The target is a HugZ family protein from Sinirhodobacter populi.

Target sequence: MALSEQAITPRGIEINTAAGAPFDARGTARNLLHETRVAALSCTDPGGFPYGTVTNIIVEPDGTPAFFAAGLTLHARNLLADDRLALTLAAFGQADVLTRPRLTLVGRAVRLAPEEAEPVRRRYLARYPKAKLYLSLPDALMFRVTVSGVQINGGPARNAAQIGPEDLRIDIMGAEDLISAEADLLDRLNAGSGLASRAAARAGRWRFTGIDPEGATLDSGKESVRLWFGTRVTRPDDAFSEIERLSHDVKA

Starting binder sequence: MTKREYLKASLRVHVQNLRAGEYGYAAVLYSDIQIWARDMGFTRAELDEVLAEAEAEVDEEES

Predicted structure:
Amino acid sequence: MALSEQAITPRGIEINTAAGAPFDARGTARNLLHETRVAALSCTDPGGFPYGTVTNIIVEPDGTPAFFAAGLTLHARNLLADDRLALTLAAFGQADVLTRPRLTLVGRAVRLAPEEAEPVRRRYLARYPKAKLYLSLPDALMFRVTVSGVQINGGPARNAAQIGPEDLRIDIMGAEDLISAEADLLDRLNAGSGLASRAAARAGRWRFTGIDPEGATLDSGKESVRLWFGTRVTRPDDAFSEIERLSHDVKA
Amino acid sequence: MTKREYLKASLRVHVQNLRAGEYGYAAVLYSDIQIWARDMGFTRAELDEVLAEAEAEVDEEES
Repeated sequence: MALSEQAITPRGIEINTAAGAPFDARGTARNLLHETRVAALSCTDPGGFPYGTVTNIIVEPDGTPAFFAAGLTLHARNLLADDRLALTLAAFGQADVLTRPRLTLVGRAVRLAPEEAEPVRRRYLARYPKAKLYLSLPDALMFRVTVSGVQINGGPARNAAQIGPEDLRIDIMGAEDLISAEADLLDRLNAGSGLASRAAARAGRWRFTGIDPEGATLDSGKESVRLWFGTRVTRPDDAFSEIERLSHDVKA
Repeated sequence: MTKREYLKASLRVHVQNLRAGEYGYAAVLYSDIQIWARDMGFTRAELDEVLAEAEAEVDEEES
């Protein structure tokens, strides 16, 4: 297999034989993807230098990362000229960030046409309702990331493991009813007293902000939590039932 | 849409963020607008003038 098929430079294998149990690289990467609100975004400036900024991210039902950018911003102008990017996801507010898992995605930013952007905008506003005025800008762009490469680092004493874009994918085959009903399902889930707080299993004012066949995402305004389903669901009533089941199991 | 109209529409959103108490979003947006305006050839005086127009329009609409 030629190395030219890889979009990201692989690390050499680092083996820590004292580490104990195997590192769950796929699970860790998927949790980071769904639970990270702010990513570091890297793009190419007009001079060919890396340009770094931060952006709020969301995840589409099929596991695809997306983000908003006003067209007037430097990073949007850079991405419209050269669509290559990286997203770095980590717990950036922590003093010990180097001891925590980190996820790097590389790929291309795809500017969405207005019809494609509407469901992505709804998910964005569900997670970031304070951005409503931003989305009224005259050139409010929604970008989808076509992920070409993935690198997960598990932190000290954890072996890095090779994972790929397919590990971030969520199979939405046959889930059209669930996906099309998401807004109504979120309203139903969020109308119930206390369900989101039980599902999040954390203090705060929690809301459901996204549903897909493998789980639900909840947000408090400063944190996000991913609730993984025990079985794949494709219908709204089954998603509701699975969420209720998992929320009652929390007390065990 | 002319560059001046685009600038004013963007500054109106900045002002709306300020009036809604979204100071962090307002500060970030205004920084980006200033860079864009300079790149498009607006002077500081022109930026200030369009901002004043945006402020007046938003305040009238929200009164």

All structures and outcomes here are computed predictions, not laboratory measurements.

Q: Step 1 changes the binder's Y to L at position 6, Q to M at 16, A to K at 20 and L to H at 29. On the target, Y6 touches L72, P138 and D139, Q16 and marginally A20 meet L133, and L29 contacts Y134 and L137. True or false: predicted binding weakens.

A: False, it strengthens, and this variant becomes the current lead. L6 keeps only D139, M16 stays on L133, K20 grazes it and H29 rests on Y134. Binder N17 gains a hydrogen bond to Y134, and binder E22 a salt bridge to K130. Methionine plausibly suits the greasy L133, but no substitution can be credited alone.

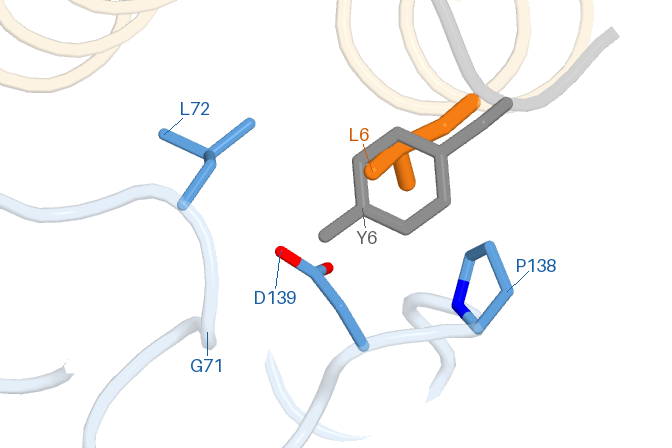
Y to L at position 6 near target L72, P138 and D139, with the old side chain gray, the new orange and target residues blue. In every panel, a dashed line is a polar contact in that particular model; some don't hold up in repeat predictions, and the text doesn't count them.

Q: Step 2 tries E to D at position 22, Y to Q at 25, D to K at 32 and I to L at 33. E22 pairs with target K130, Y25 contacts K130 and Y134, D32 touches T73, and I33 grazes L72. How does predicted binding shift, if at all?

A: Sharply downward, with no reliable placement of the binder. A shorter acid at 22 or the reversed charge at 32 could be responsible.

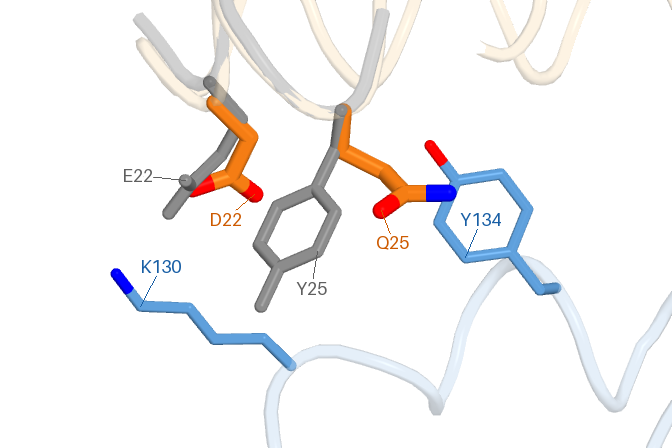
Y to Q at 25 and E to D at 22, overlaid on the earlier pose near target K130 and Y134.

Q: Step 3 makes L to W at position 6, Y to A at 25, I to V at 33 and D to A at 39. The old residues meet target D139, K130 and Y134, L72 (faintly), and R77, respectively. Would this variant be expected to bind less well?

A: Yes, far less well, and its pose is uncertain. Alanine cannot keep D39's salt bridge to R77 or fill Y25's space, and either loss may matter.

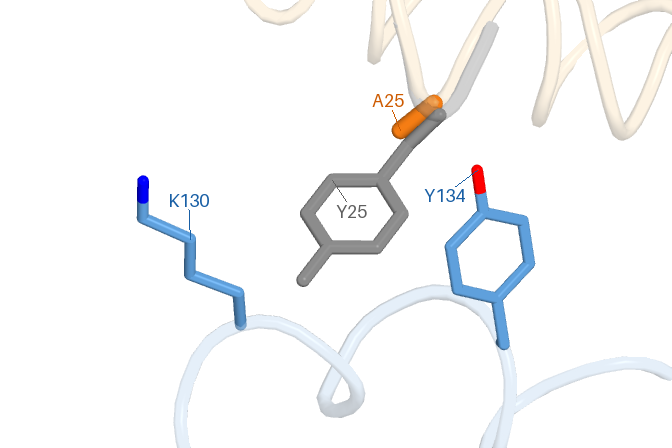
Y to A at 25, overlaid on the earlier pose near target K130 and Y134.

Q: Step 4 substitutes N to V at position 17 and Y to M at 25. Both old residues hydrogen-bond with target Y134, and Y25 also touches K130. True or false: modelled binding weakens.

A: False, it strengthens, and both substitutions enter the current lead. V17 lies against Y134 and M25 reaches target N56, Y124 and A131, although binder E22 loses its salt bridge. Nonpolar contact around the Y134 ring may outweigh the lost polar bonds.

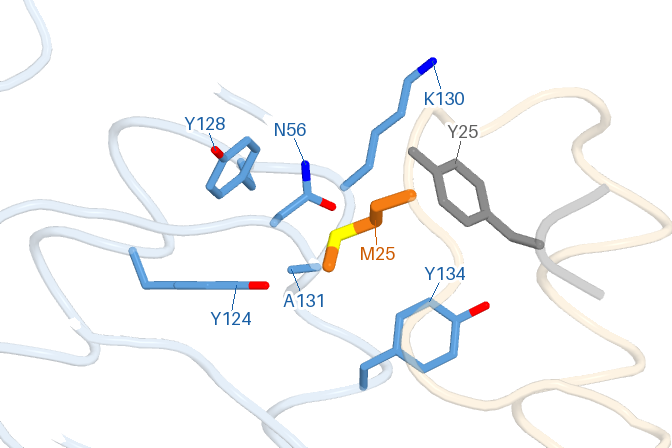
Y to M at 25, with the old binder overlaid on the new pose, near target N56, Y124, A131 and Y134.

Q: Step 5 tries V to M at position 13 and D to G at 32. V13 nestles among target L133, Y134 and L137, while D32 touches T73 and hydrogen-bonds to the L74 backbone. Which way does computed binding move?

A: Steeply down. M13 loses Y134, and G32 only brushes L72 and T73. Glycine removes the hydrogen-bonding side chain and may also loosen the binder's second helix.

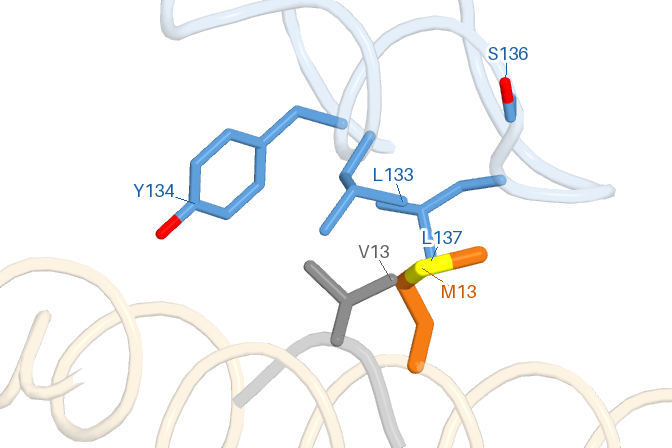
V to M at 13 beside target L133, Y134 and L137.

Q: Step 6 makes V to M at position 17 and V to L at 28. Both valines touch target Y134, and V28 also meets T73. Is this variant predicted to bind less well than the current lead?

A: Yes, less well. M17 keeps Y134, but L28 has no lasting contact. Binder E22 regains its salt bridge while D32 loses its bond to L74, so the larger side chains may shift the fit.

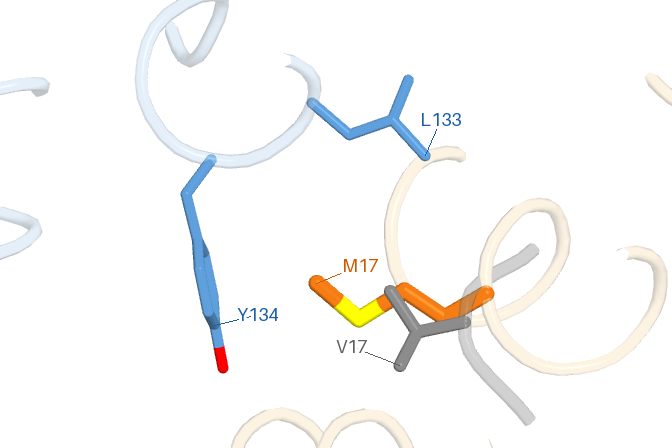
V to M at 17 beside target L133 and Y134.

Q: Step 7 introduces L to W at position 6 and A to M at 27. In the current lead, L6 touches target P138 and D139, and A27 touches F68 and Y134. True or false: predicted binding weakens.

A: True, and by a lot. W6 hydrogen-bonds to D139 but leaves P138, and M27 makes no stable contact. Added bulk may fit poorly at either site.

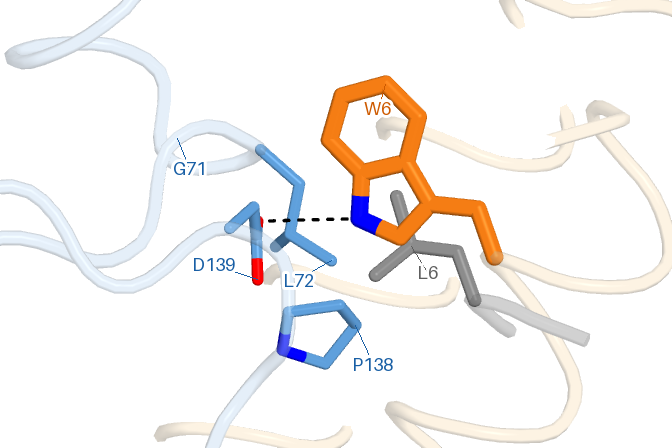
L to W at 6 near target P138 and D139.

Q: Step 8 combines S to Y at position 10, V to F at 13, M to I at 25 and D to Y at 39. S10 skims target L72 and L137, V13 contacts L133, Y134 and L137, M25 reaches N56, Y124 and A131, and D39 pairs with R77. What happens to modelled binding?

A: It falls greatly, and no dependable pose emerges. The new rings on the first helix may crowd the interface, and tyrosine cannot form the salt bridge.

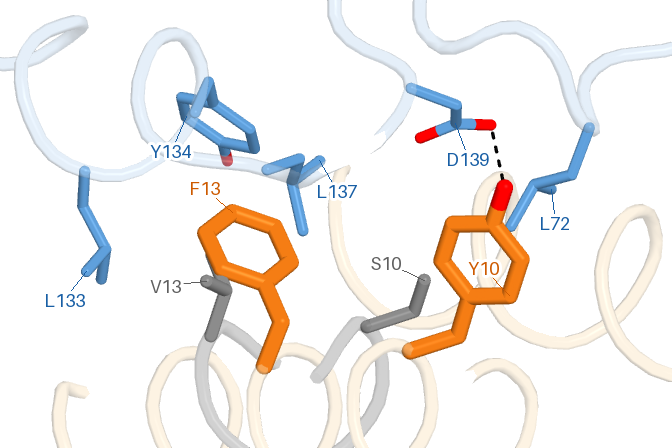
V to F at 13 and S to Y at 10 near target L72, L133, Y134 and L137.

Q: Step 9 tries I to Y at position 33 and I to M at 35. I33 barely reaches target L72, while I35 leans on L74. Should we expect weaker binding?

A: Yes, the prediction is far weaker, without a trustworthy pose. These target leucines may prefer compact aliphatic partners, though tyrosine could also disturb the binder's own fold.

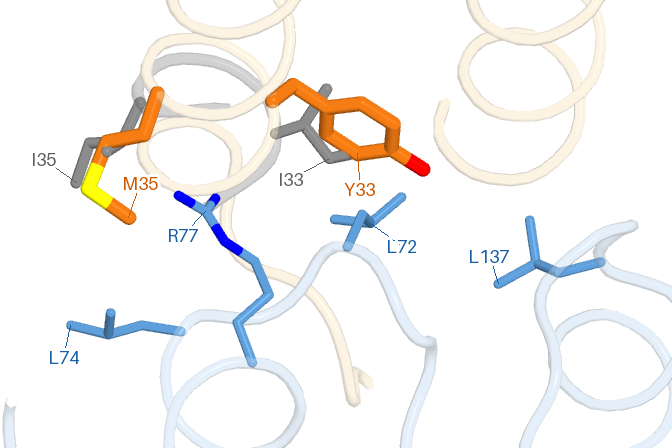
I to M at 35 and I to Y at 33 near target L72 and L74.

Q: Step 10 makes A to V at position 9 and V to Q at 13. A9 touches target P138, and V13 sits among L133, Y134 and L137. True or false: computed binding weakens.

A: True, greatly. Both positions keep their partners, and Q13 even adds a hydrogen bond to Y134, but binder D32 loses its bond to L74. Placing a polar amide between leucines may cost more than the new bond repays.

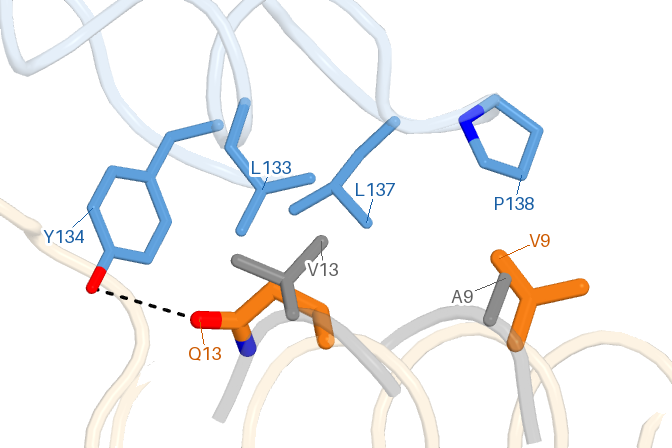
V to Q at 13 and A to V at 9 near target L133, Y134, L137 and P138.

Q: Step 11 substitutes A to S at position 9, V to T at 13, E to Q at 22 and M to F at 25. A9 meets target P138, V13 the L133, Y134 and L137 patch, E22 just reaches K130, and M25 touches N56, Y124 and A131. How does predicted binding shift?

A: Downward. S9 and Q22 keep their contacts, but T13 loses L137, F25 retains only N56, and binder D32's bond to L74 disappears. Threonine may be too polar here, or phenylalanine too rigid.

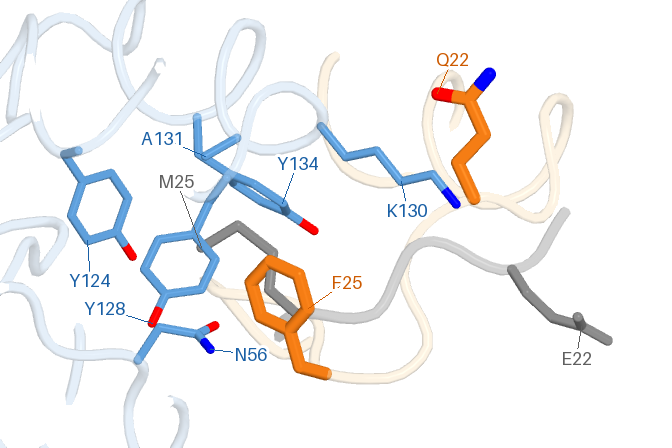
M to F at 25 and E to Q at 22 near target N56, Y124, K130 and A131.

Q: Step 12 tries D to E at position 32 and A to S at 37. D32 touches target T73 and bonds to the L74 backbone, while A37 has no regular partner. Would this variant be expected to bind less well?

A: No, better, and it becomes the current lead. E32 keeps both contacts and S37 stays off the target. Binder E22 regains its salt bridge and H29 reaches L137, while L6 leaves P138. Glutamate's extra length may ease the fit, but the contacts do not settle the cause.

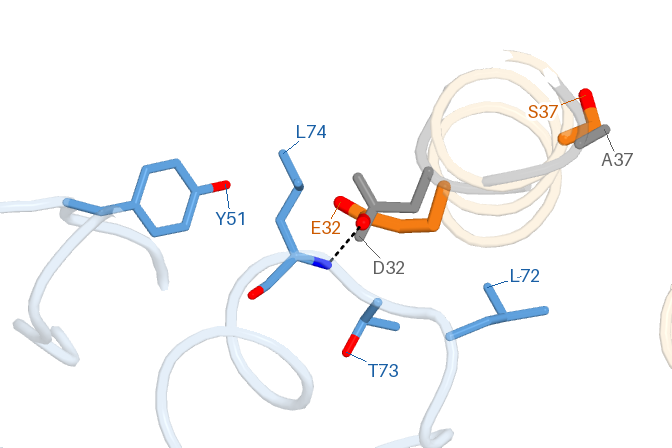
D to E at 32 and A to S at 37, with target L72, T73 and L74.

Q: Step 13 makes V to I at position 17, E to D at 22, A to V at 26 and E to I at 32. V17 touches target L133 and Y134, E22 pairs with K130, A26 grazes Y134, and E32 holds T73 and L74. True or false: modelled binding weakens.

A: True, drastically, leaving the pose unresolved. Isoleucine's side chain cannot accept the L74 hydrogen bond, and three new beta-branched residues may strain the helices.

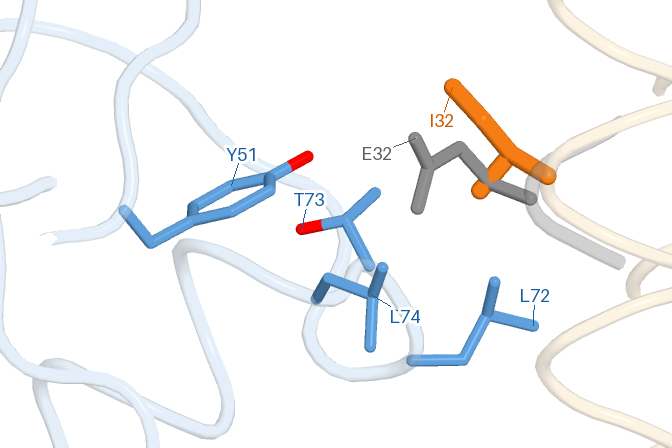
E to I at 32, overlaid on the earlier pose near target T73 and L74.

Q: Step 14 combines V to I at position 13, E to Y at 22, H to K at 29 and I to L at 35. V13 contacts target L133, Y134 and L137, E22 pairs with K130, H29 touches Y134 and L137, and I35 meets L74. Which way does computed binding move?

A: Down. I13 and L35 keep their partners, but Y22 touches K130 without a salt bridge and K29 loses L137. Binder E32's bond to L74 and I33's contact with L72 also go, so small losses probably add up.

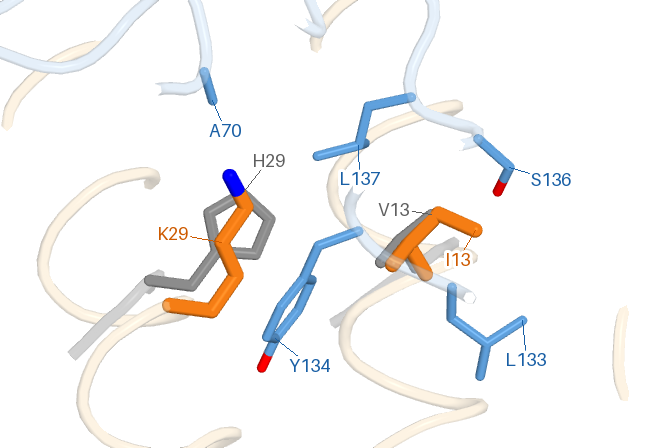
V to I at 13 and H to K at 29 near target L133, Y134 and L137.

Q: Step 15 introduces E to L at position 32 and I to S at 33. E32 engages target T73 and the L74 backbone, and I33 rests on L72. Is this variant predicted to bind less well?

A: Yes, much less well, with no credible pose. The pair puts a greasy group where a hydrogen bond was and a polar one beside a leucine, probably mismatching both.

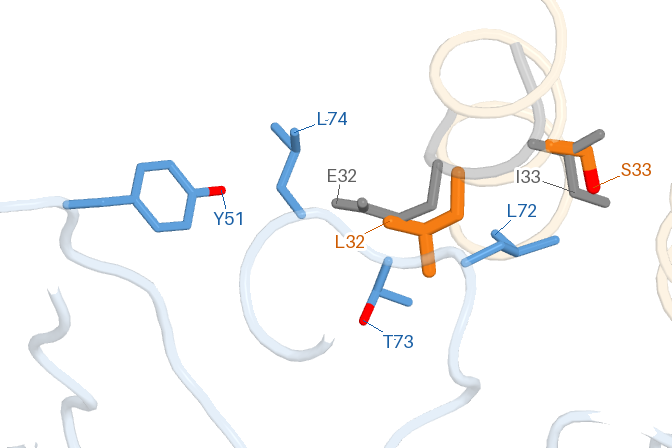
E to L at 32 and I to S at 33, overlaid on the earlier pose near target L72, T73 and L74.

Q: Step 16 tries M to W at position 25 and E to T at 32. M25 now rests on target Y134 with a backbone hydrogen bond, and E32 holds T73 and L74. True or false: predicted binding weakens.

A: True, severely. W25 preserves the Y134 contacts, but T32 touches L72 and T73 without bonding to L74, and binder I33 leaves L72. Threonine likely replaces the carboxylate poorly, though tryptophan's bulk may contribute.

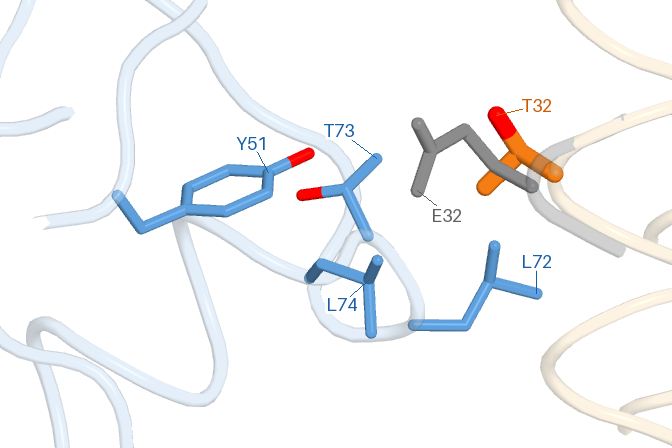
E to T at 32 near target L72, T73 and L74.

Q: Step 17 makes L to T at position 6 and E to Q at 22. L6 touches target D139, and E22 forms a salt bridge with K130. How does modelled binding shift?

A: Far downward. T6 loses steady contact, and Q22 trades the salt bridge for a hydrogen bond to the K130 backbone. Either the shorter side chain or the lost charge could explain it.

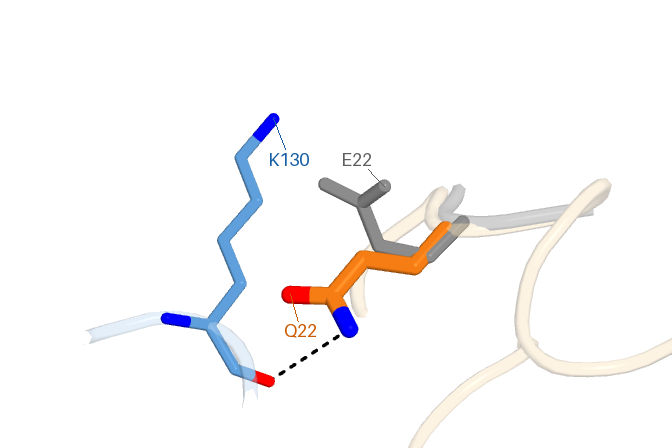
E to Q at 22 beside target K130.

The best design is the lead from step 12, which carries the substitutions of steps 1, 4 and 12. It is predicted to bind far better than the start, with a confidently modelled interface.

Final binder sequence: MTKRELLKASLRVHVMVLRKGEYGMAAVHYSEIQIWSRDMGFTRAELDEVLAEAEAEVDEEES

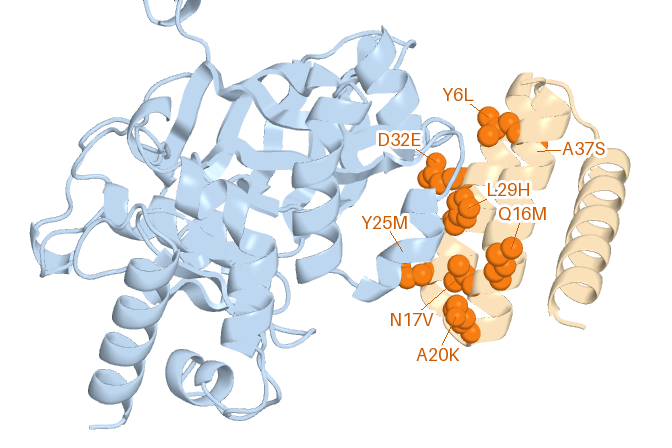
The final complex, with the target pale blue, the binder pale orange and side chains that differ from the start as orange spheres.

The predictions favor covering the target's L133, Y134 and L137 with modest, mostly nonpolar side chains: binder V13, M16, V17, M25 and H29. Beside them, binder A9 and L6 meet target P138 and D139, while binder I33, I35 and W36 cover target L72 and L74.

Acids suit the polar sites, with binder E32 bonding to the target's L74 backbone, D39 pairing with R77 and E22 with K130. The E22 salt bridge is less decisive, since step 4 improves without it.

The predictions disfavor losing the acid at binder position 32, replacing V13 with larger or polar residues, and adding bulk at 27 or 28. Because substitutions always came in groups, each of these preferences is an inference.